A nanobody against a Suillus G domain-containing protein

The target was a G domain-containing protein from Suillus: MSTNIRNIVIFGESGVGKSSVINLLAGRQVAKTSPDTKHCTLRYEAYNITIRDVPYRIYDTAGVDGNRMDPSGFLDAVTNADKLMKELRDRGGVHLLLYCIKAGRIPPTFITNYRLFYEFFFEEKIPVALIVTHLEREDPMDHWYTRNKGSFDRHAVKCVDHACITAAANLDPKYRKQCNESKEVAMDLIARHQHTVVDWNGGEGWLARFIGKLKDILTGRPSKSDFHGVLTKRCGMEDSLAKRVIQNLQLNG

The starting binder was a nanobody (VHH): EVQLVESGGGLVQPGGSLRLSCAASGFPFSIYAMSWVRQAPGKGLEWIGRIFAGGYKTYNPSLESLVTISRDNSKNTLYLQMNSLRAEDTATYYCARQNGSSGPRGGLGGLDVWGQGTTVTVSS

Predicted structure:
């Protein structure tokens, strides 16, 4: 197994075309169409794809479809977050985030997913680029970004790059040129960042810090016994630390 | 320092051919898309075409029969071959690096580094 594989996390709300972007990059159908399961936030599926002769591992990672989480969704997200971080550590970290959004009005959940991934999980340490999909009707497709940049600036979104594409495989043949060039645009975006060096792996106490931030989008409270079980049995957290995390959540809320 | 330096311009007769070169330095040329752009005297910028890092090319449809873009990644050099030149092809020709902004035939969007240009005059 190559020690030079670059790890990328792609995230976004259900239905924005993450699987279609992965298939466009692979040049074949390797990712399933977007799954529709609730309570899958931070669950991932990984794909090995060679882009411009460089091997990448791309983590198709479920975002949040609302602005808030209920207690059972929160506990599942904590479990999935721990699993994803352990996977990324085992694979040598992560070098780029791709935030996939669908063209049109910027969704209400846009800032929530940006916060969840860029700010909470990756602690602002991993560069994030936008991939905007469903732009086959724009000419040039990049005009969408120019028009909407003000909205990103108002939310203080810190993206290092962007791609405005169409990735749908079954488009009207009149959009074939847009589709062909979208593959090249997406590949070039990823290739421009292949030499980014990121010295971050979360370090000690990452899960506790993540939970502390994740509570900002929690509605209600999980039971102490369920939370303790998730932390100690699913996540392997030491018992005294798990009790402190639970206590801190109760004190702040 | 990122630099692009065009060369190969000059006087050419109508119907003639010319090959322009663009020497790139200061960045990893082989992983960037590159464009050619021209500006006729008193006119605005006109995008000629683009070559992606993998070699895929797109052209301004009005110029596609006139030009061929190529690159030599081992020499960090971009090329523009022009044939059957006409007086209206008299212009300053620029190479430019594509960064971040894109779309099929996106034209002038996303060109972040430009050369100084090389002048082509098509005249009897």
């Amino acid at each position: 197994m190559s020690t030079n594989i670059r790890n990328i996390v792609i995230f976004g709300e259900s239905g924005v075309g993450k699987s279609s972007v992965i298939n466009l990059l692979a040049g074949r159908q390797v990712a399933k169409t977007s799954p529709d399961t609730k309570h899958c936030t931070l669950r991932y599926e990984a794909y090995n794809i060679t882009i411009r002769d460089v091997p990448y591992r791309i983590y198709d990672t479920a975002g949040v479809d609302g602005n808030r989480m209920d207690p059972s969704g929160f506990l599942d997200a904590v479990t999935n977050a721990d699993k994803l971080m352990k996977e990324l550590r085992d694979r040598g970290g992560v070098h780029l985030l791709l935030y996939c959004i669908k063209a049109g009005r910027i969704p209400p959940t846009f800032i929530t997913n940006y916060r969840l991934f860029y700010e909470f999980f990756f602690e602002e340490k991993i560069p994030v680029a936008l991939i905007v999909t469903h732009l086959e009707r724009e000419d040039p497709m990049d005009h969408w970004y120019t028009r909407n940049k003000g909205s990103f600036d108002r939310h203080a979104v810190k993206c290092v790059d962007h791609a405005c594409i169409t990735a749908a495989a079954n488009l009207d043949p009149k959009y074939r040129k847009q589709c062909n060039e979208s593959k090249e645009v997406a590949m070039d975006l990823i290739a421009r960042h292949q030499h980014t060096v990121v010295d971050w792996n979360g370090g000690e106490g990452w899960l506790a810090r993540f939970i502390g931030k994740l509570k900002d989008i929690l509605t209600g409270r999980p039971s102490k016994s369920d939370f303790h079980g998730v932390l100690t049995k699913r996540c392997g957290m030491e018992d005294s630390l798990a009790k402190r995390v639970i206590q801190n959540l109760q004190l702040n809320g | 320092e990122v630099q692009l330096v065009e060369s190969g311009g000059g006087l050419v007769q109508p119907g003639g051919s010319l090959r322009l070169s663009c020497a790139a330095s200061g960045f990893p040329f082989s992983i960037y898309a590159m464009s050619w752009v021209r500006q006729a005297p008193g006119k605005g910028l006109e995008w000629i075409g683009r070559i992606f890092a993998g070699g895929y090319k797109t052209y301004n449809p009005s110029l596609e029969s006139l030009v061929t873009i190529s690159r030599d990644n081992s020499k960090n050099t971009l090329y523009l071959q022009m044939n059957s030149l006409r007086a209206e092809d008299t212009a300053t020709y620029y190479c430019a690096r594509q960064n971040g902004s894109s779309g099929p035939r996106g034209g002038l969007g996303g060109l972040d580094v430009w050369g100084q240009g090389t002048t082509v005059t098509v005249s009897s």

Every structure and every effect on binding described here was computed, and none was measured in an experiment.

Bearing the F52I mutation, the first design was predicted to bind far less strongly than the starting nanobody. Phe52, in the binder's CDR2 loop, had rested against Glu184 and Val185 on a target helix. With isoleucine, the binder could not be placed reliably, so there were no new contacts to interpret. A branched side chain may have been a poor substitute for the broad, flat ring.

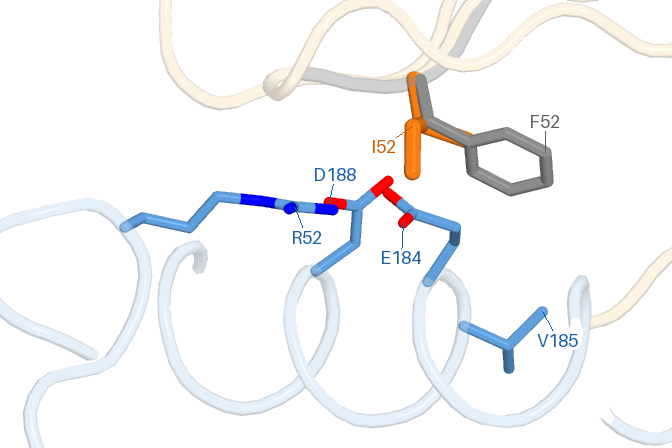
F52I laid onto the earlier pose near target Arg52, Glu184, Val185 and Asp188, with the old side chain gray, the new one orange and target residues blue. Dashes in these pictures mark polar contacts in a single prediction; only those that persist from model to model count as bonds in the text.

With A53S, the next design ranked above the start in predicted binding and became the running best. Ala53 in CDR2 had simply leaned on the target's Arg52. Serine hydrogen-bonded to Arg52 and to the target's Asp188, which its backbone also engaged. A hydroxyl can both donate and accept hydrogen bonds, which probably suited these oppositely charged neighbours at little cost in bulk.

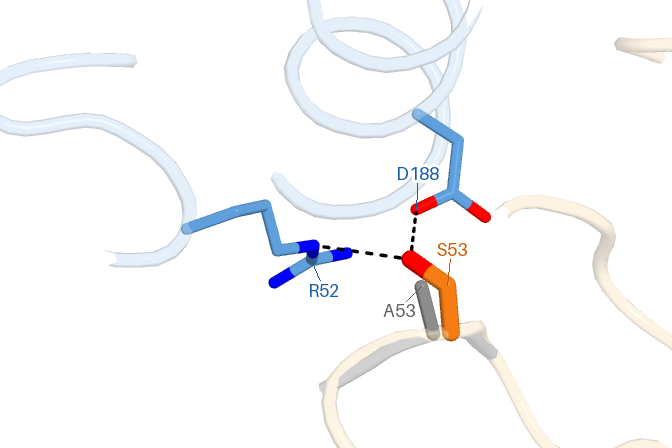
A53S beside target Arg52 and Asp188.

When N99D/S102N/G103L/R105H was introduced into CDR3, predicted binding suffered badly. The binder's Arg105 had formed a salt bridge with the target's Asp139, whereas histidine only brushed that loop. The other mutated positions made faint contact before and after. Losing a positive charge and adding a negative one near an acidic surface may have hurt, but no single mutation could be blamed.

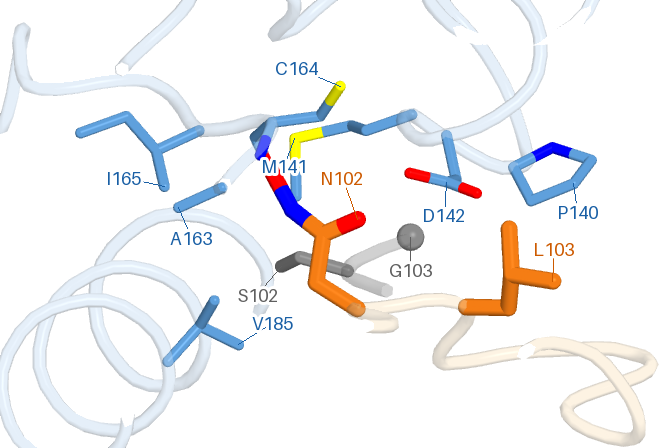
S102N and G103L near target Pro140, Met141, Asp142 and Val185.

Carrying Y56N in CDR2, the binder was expected to hold the target less strongly than the running best did. Tyr56 had lain against the target's Glu184, and asparagine kept that contact while adding a hydrogen bond. The contacts therefore did not explain the decline, a reminder that an extra hydrogen bond need not be a net gain.

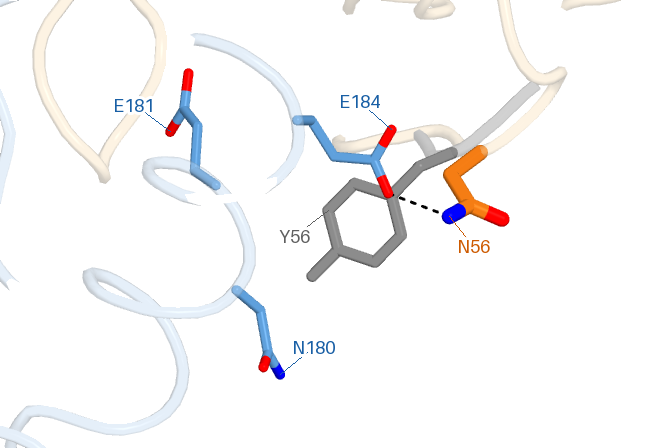
Y56N beside target Asn180, Glu181 and Glu184.

With R50G/G100M/S101D/G106V, the design fell far below the running best as a predicted binder. In CDR3, Met100 settled against the target's Arg192, the Asp101 backbone bonded to its His162, and Val106 made glancing contacts. Position 50 in CDR2 had no stable contact either way. However, the binder shifted, and its Tyr32 in CDR1 lost its packing against Arg192. The local gains apparently did not pay for the rearrangement.

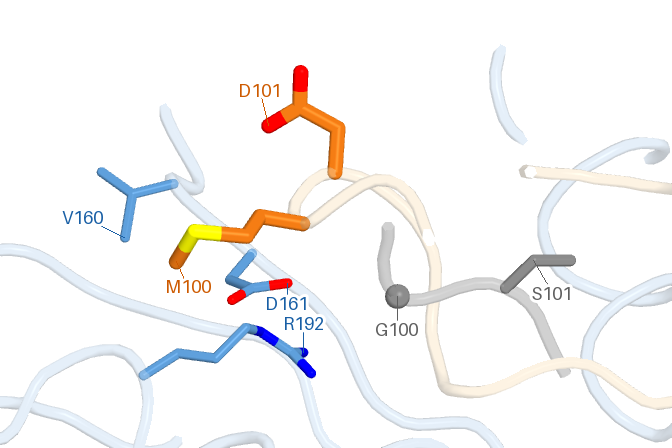
S101D and G100M near target Val160, Asp161 and Arg192, with the old binder laid onto the new pose.

As for G54D, modelled binding deteriorated sharply. Gly54 in CDR2 had only grazed the target's Arg52, and the mutant yielded no trustworthy pose. Although aspartate might seem a natural partner for arginine, the loop may have needed glycine's small size or backbone freedom.

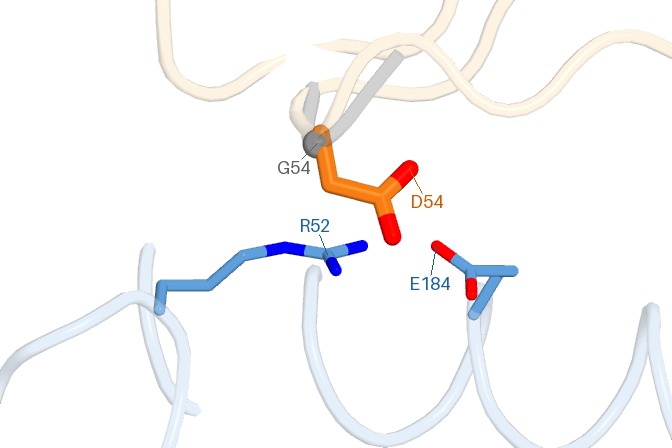
G54D laid onto the earlier pose near target Arg52 and Glu184.

Bearing S101G, the binder was predicted to bind far more strongly, and this mutation joined A53S in the running best. Ser101 in CDR3 had hardly engaged the target's Asp142 and Val185, whereas glycine made a backbone hydrogen bond to its Asp161. Nearby, the binder's Ser102 gained a backbone-to-backbone bond with Cys164 on a target strand, and its Pro104 came to rest on Val185. Removing a side chain probably let the loop fit against the strand.

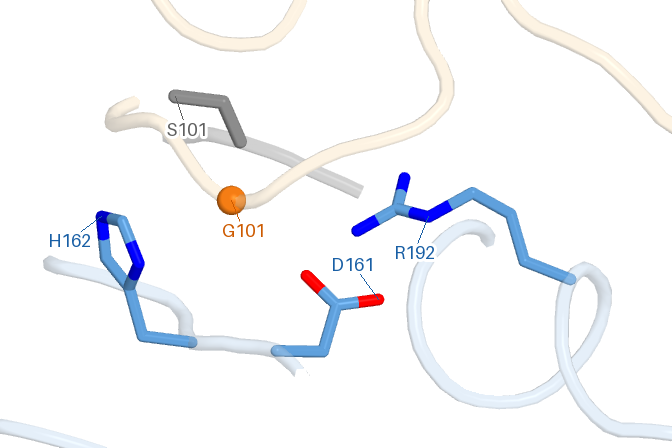
S101G near target Asp161, His162 and Arg192, with the old binder laid onto the new pose.

With R105S, the design ranked below the new running best in predicted binding. Serine sat against the target's Pro140, but the salt bridge to Asp139 was gone. This single CDR3 change suggested that arginine's reach and charge were worth more than the replacement contact.

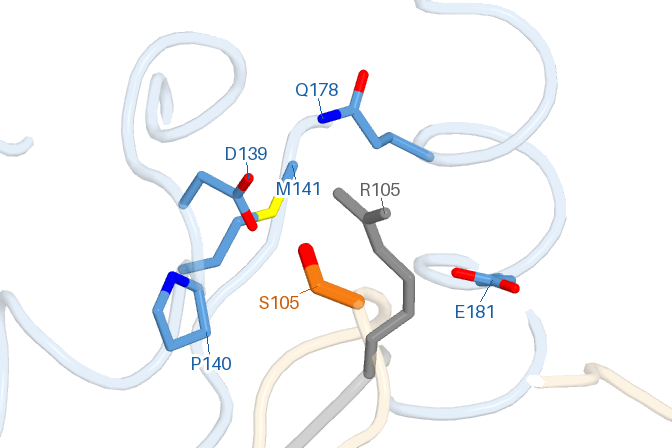
R105S near target Asp139, Pro140 and Glu181.

In the case of N99D, computed binding suffered greatly. Both residues merely skimmed the target's Arg192, so the new charge earned no salt bridge, and further along CDR3, Ser102 lost its backbone bond to the target's Cys164. Aspartate may have unsettled the loop's fit to this largely acidic site.

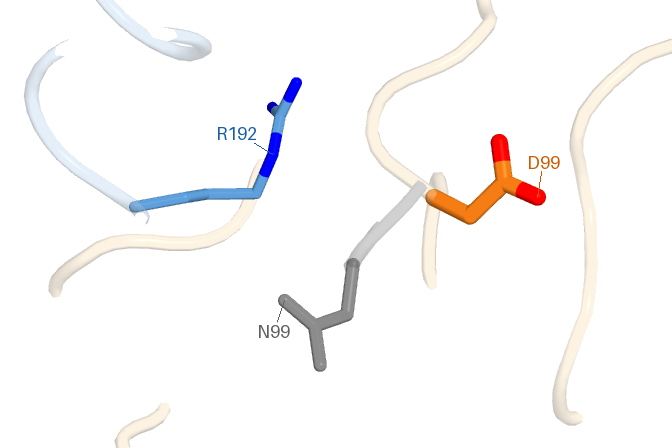
N99D beside target Arg192.

Carrying Y56T/Q98I/N99G/S102G, the binder was expected to bind more strongly, and all four mutations passed into the running best. Thr56 gave up tyrosine's contacts with the target's Asn180 and Glu181 but stayed against Glu184 and hydrogen-bonded to it. In CDR3, Ile98 and Gly99 remained peripheral, while Gly102 kept the bond to the target's Cys164 and added a backbone bond to Asp142.

Elsewhere, the binder's Ile31 met the target's Gln194, its Pro104 traded Val185 for Gln178, and its Arg105 backbone bonded to Glu181. A more glycine-rich loop may have seated better, though the gain belonged to the set as a whole.

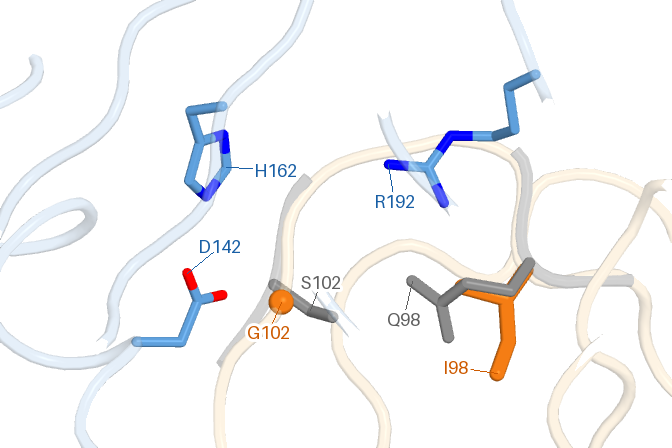
S102G and Q98I near target Asp142, His162 and Arg192.

With F52N, predicted binding dropped far below that of the running best. The binder's Phe52 had by now covered Glu184, Val185 and Asp188 on the target helix, and asparagine left no dependable model of the complex. A small polar group presumably could not replace the ring's surface.

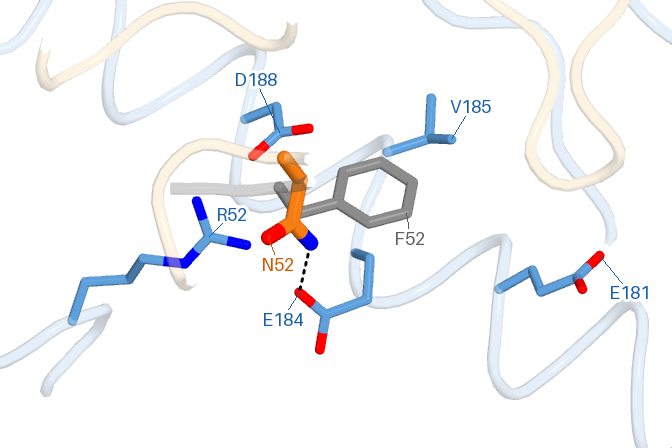
F52N near target Glu184, Val185 and Asp188.

Under G102S/P104Q/R105Y/G106T, modelled binding weakened. Ser102 hydrogen-bonded to the target's Asp142 but lost the backbone link to Cys164. Pro104 had nestled among the target's Met141, Gln178, Glu181 and Ser182, whereas glutamine lay against Pro140. Tyr105 made no lasting contact, forfeiting the salt bridge. New packing by Thr106 on the target's Pro140 and His143 seemingly could not offset these CDR3 losses.

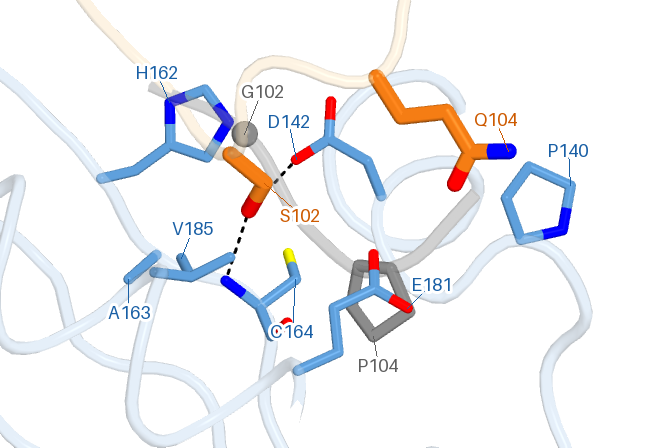
P104Q and G102S near target Pro140, Asp142 and Cys164, with the old binder laid onto the new pose.

Bearing P104S alone, the binder was predicted to bind less strongly. Like glutamine, serine contacted the target's Pro140 instead of proline's niche. The binder's Arg50 gained contact with the target's Glu181, but its Thr58 and Ile31 lost their packing and its Gly101 lost the bond to Asp161. Proline's rigid ring probably both filled the niche and shaped CDR3.

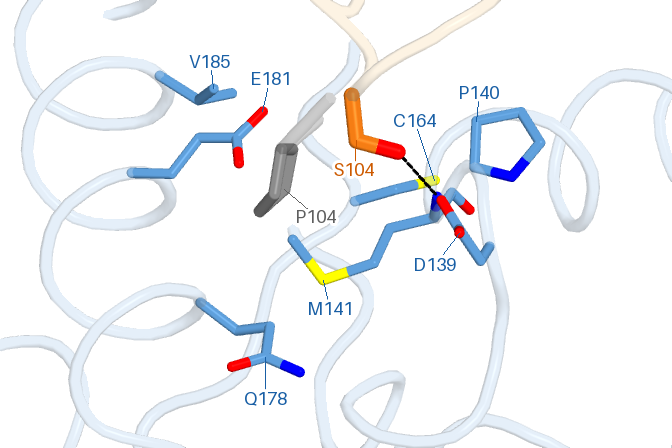
P104S near target Pro140, Met141, Gln178 and Glu181.

With S53A/T56Y/G101N/R105G, the design ranked far below the running best in computed binding. Ala53 retained only its backbone bond to the target's Asp188, and Tyr56 packed without a hydrogen bond. Asn101 lost the bond to the target's Asp161, Gly105 lost the salt bridge, and the unchanged Gly102 let go of Asp142 and Cys164. Polar contacts thus eroded in both CDR2 and CDR3.

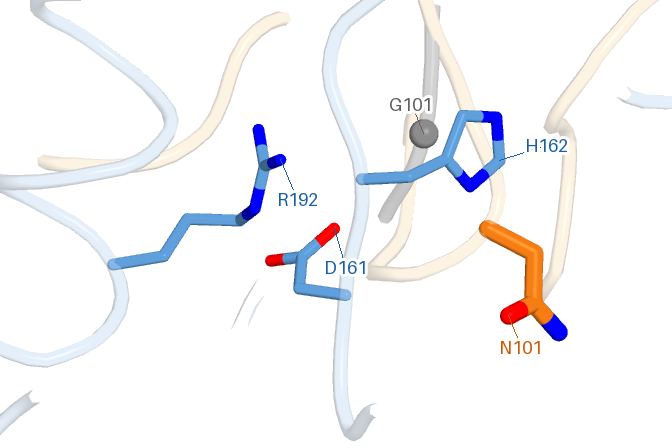
G101N near target Asp161, His162 and Arg192.

As for T56Y/G101S/G102S/R105G, predicted binding declined. The binder again lost its hydrogen bonds to the target's Glu184, Asp161, Asp142 and Cys164, along with the Asp139 salt bridge. Ser101 instead leaned on the target's His162 and Ala163, and Pro104 gained a backbone bond with its Met141, which may have cushioned the loss.

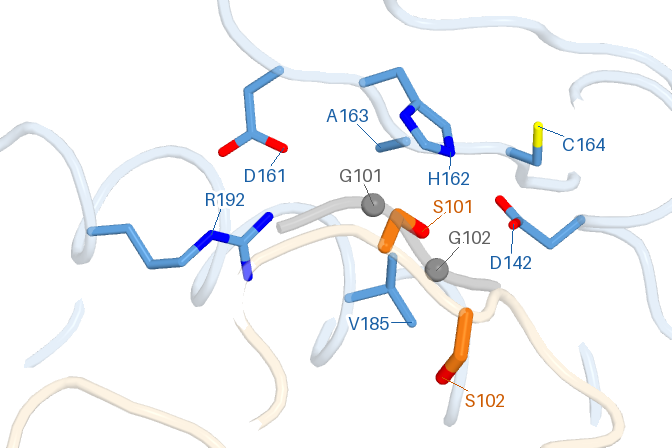
G101S and G102S near target Asp142, Asp161, His162 and Cys164.

Carrying F52M, the binder was expected to bind far less strongly. Methionine still reached the target's Glu184 and Val185 but not Asp188, and the binder's Ile31 and Thr58 lost their packing too. Taken with isoleucine and asparagine, this suggested that position 52 needed the ring's shape as well as its hydrophobicity.

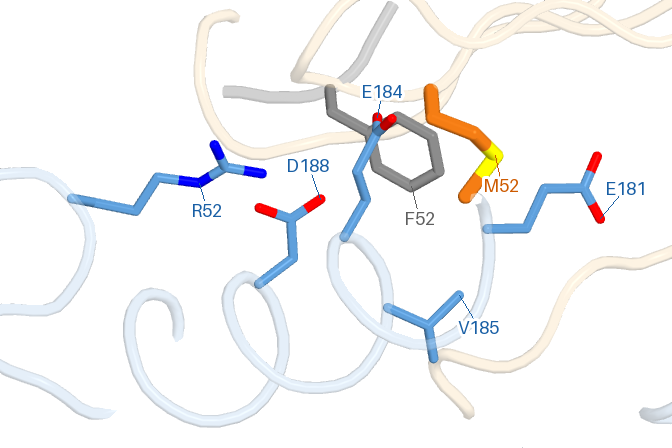
F52M near target Glu184, Val185 and Asp188.

The best design overall carried A53S/Y56T/Q98I/N99G/S101G/S102G. It had a confidently modelled interface and was predicted to bind far better than the start.

Its sequence was: EVQLVESGGGLVQPGGSLRLSCAASGFPFSIYAMSWVRQAPGKGLEWIGRIFSGGTKTYNPSLESLVTISRDNSKNTLYLQMNSLRAEDTATYYCARIGGGGGPRGGLGGLDVWGQGTTVTVSS

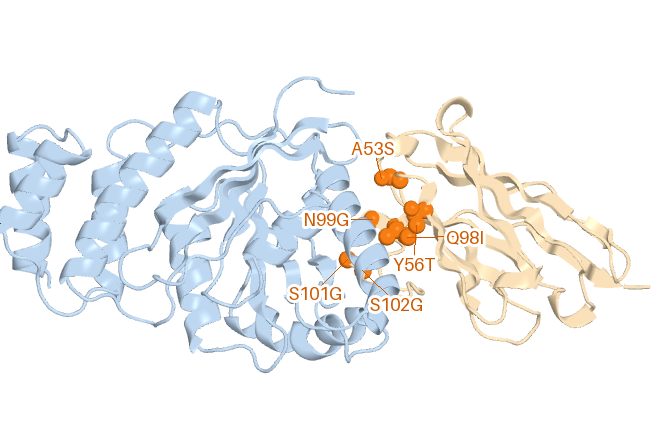
The final complex, with the target pale blue, the binder pale orange and side chains that differ from the start as orange spheres.

Against this target, the predictions favored a CDR2 with phenylalanine at position 52, lying across the target helix, and a small hydroxyl at 53, linking the target's Arg52 and Asp188. In CDR3 they favored glycine at 101, apparently freeing the backbone to bond with the target's Asp161 and Cys164, proline at 104 for packing, and arginine at 105 to reach the target's Asp139. The binder's Thr56 and Gly102 also made hydrogen bonds, though they were tested only in combinations. The changes to avoid were replacing the binder's Phe52, Pro104 or Arg105, and placing aspartate at 54 or 99 or asparagine at 56.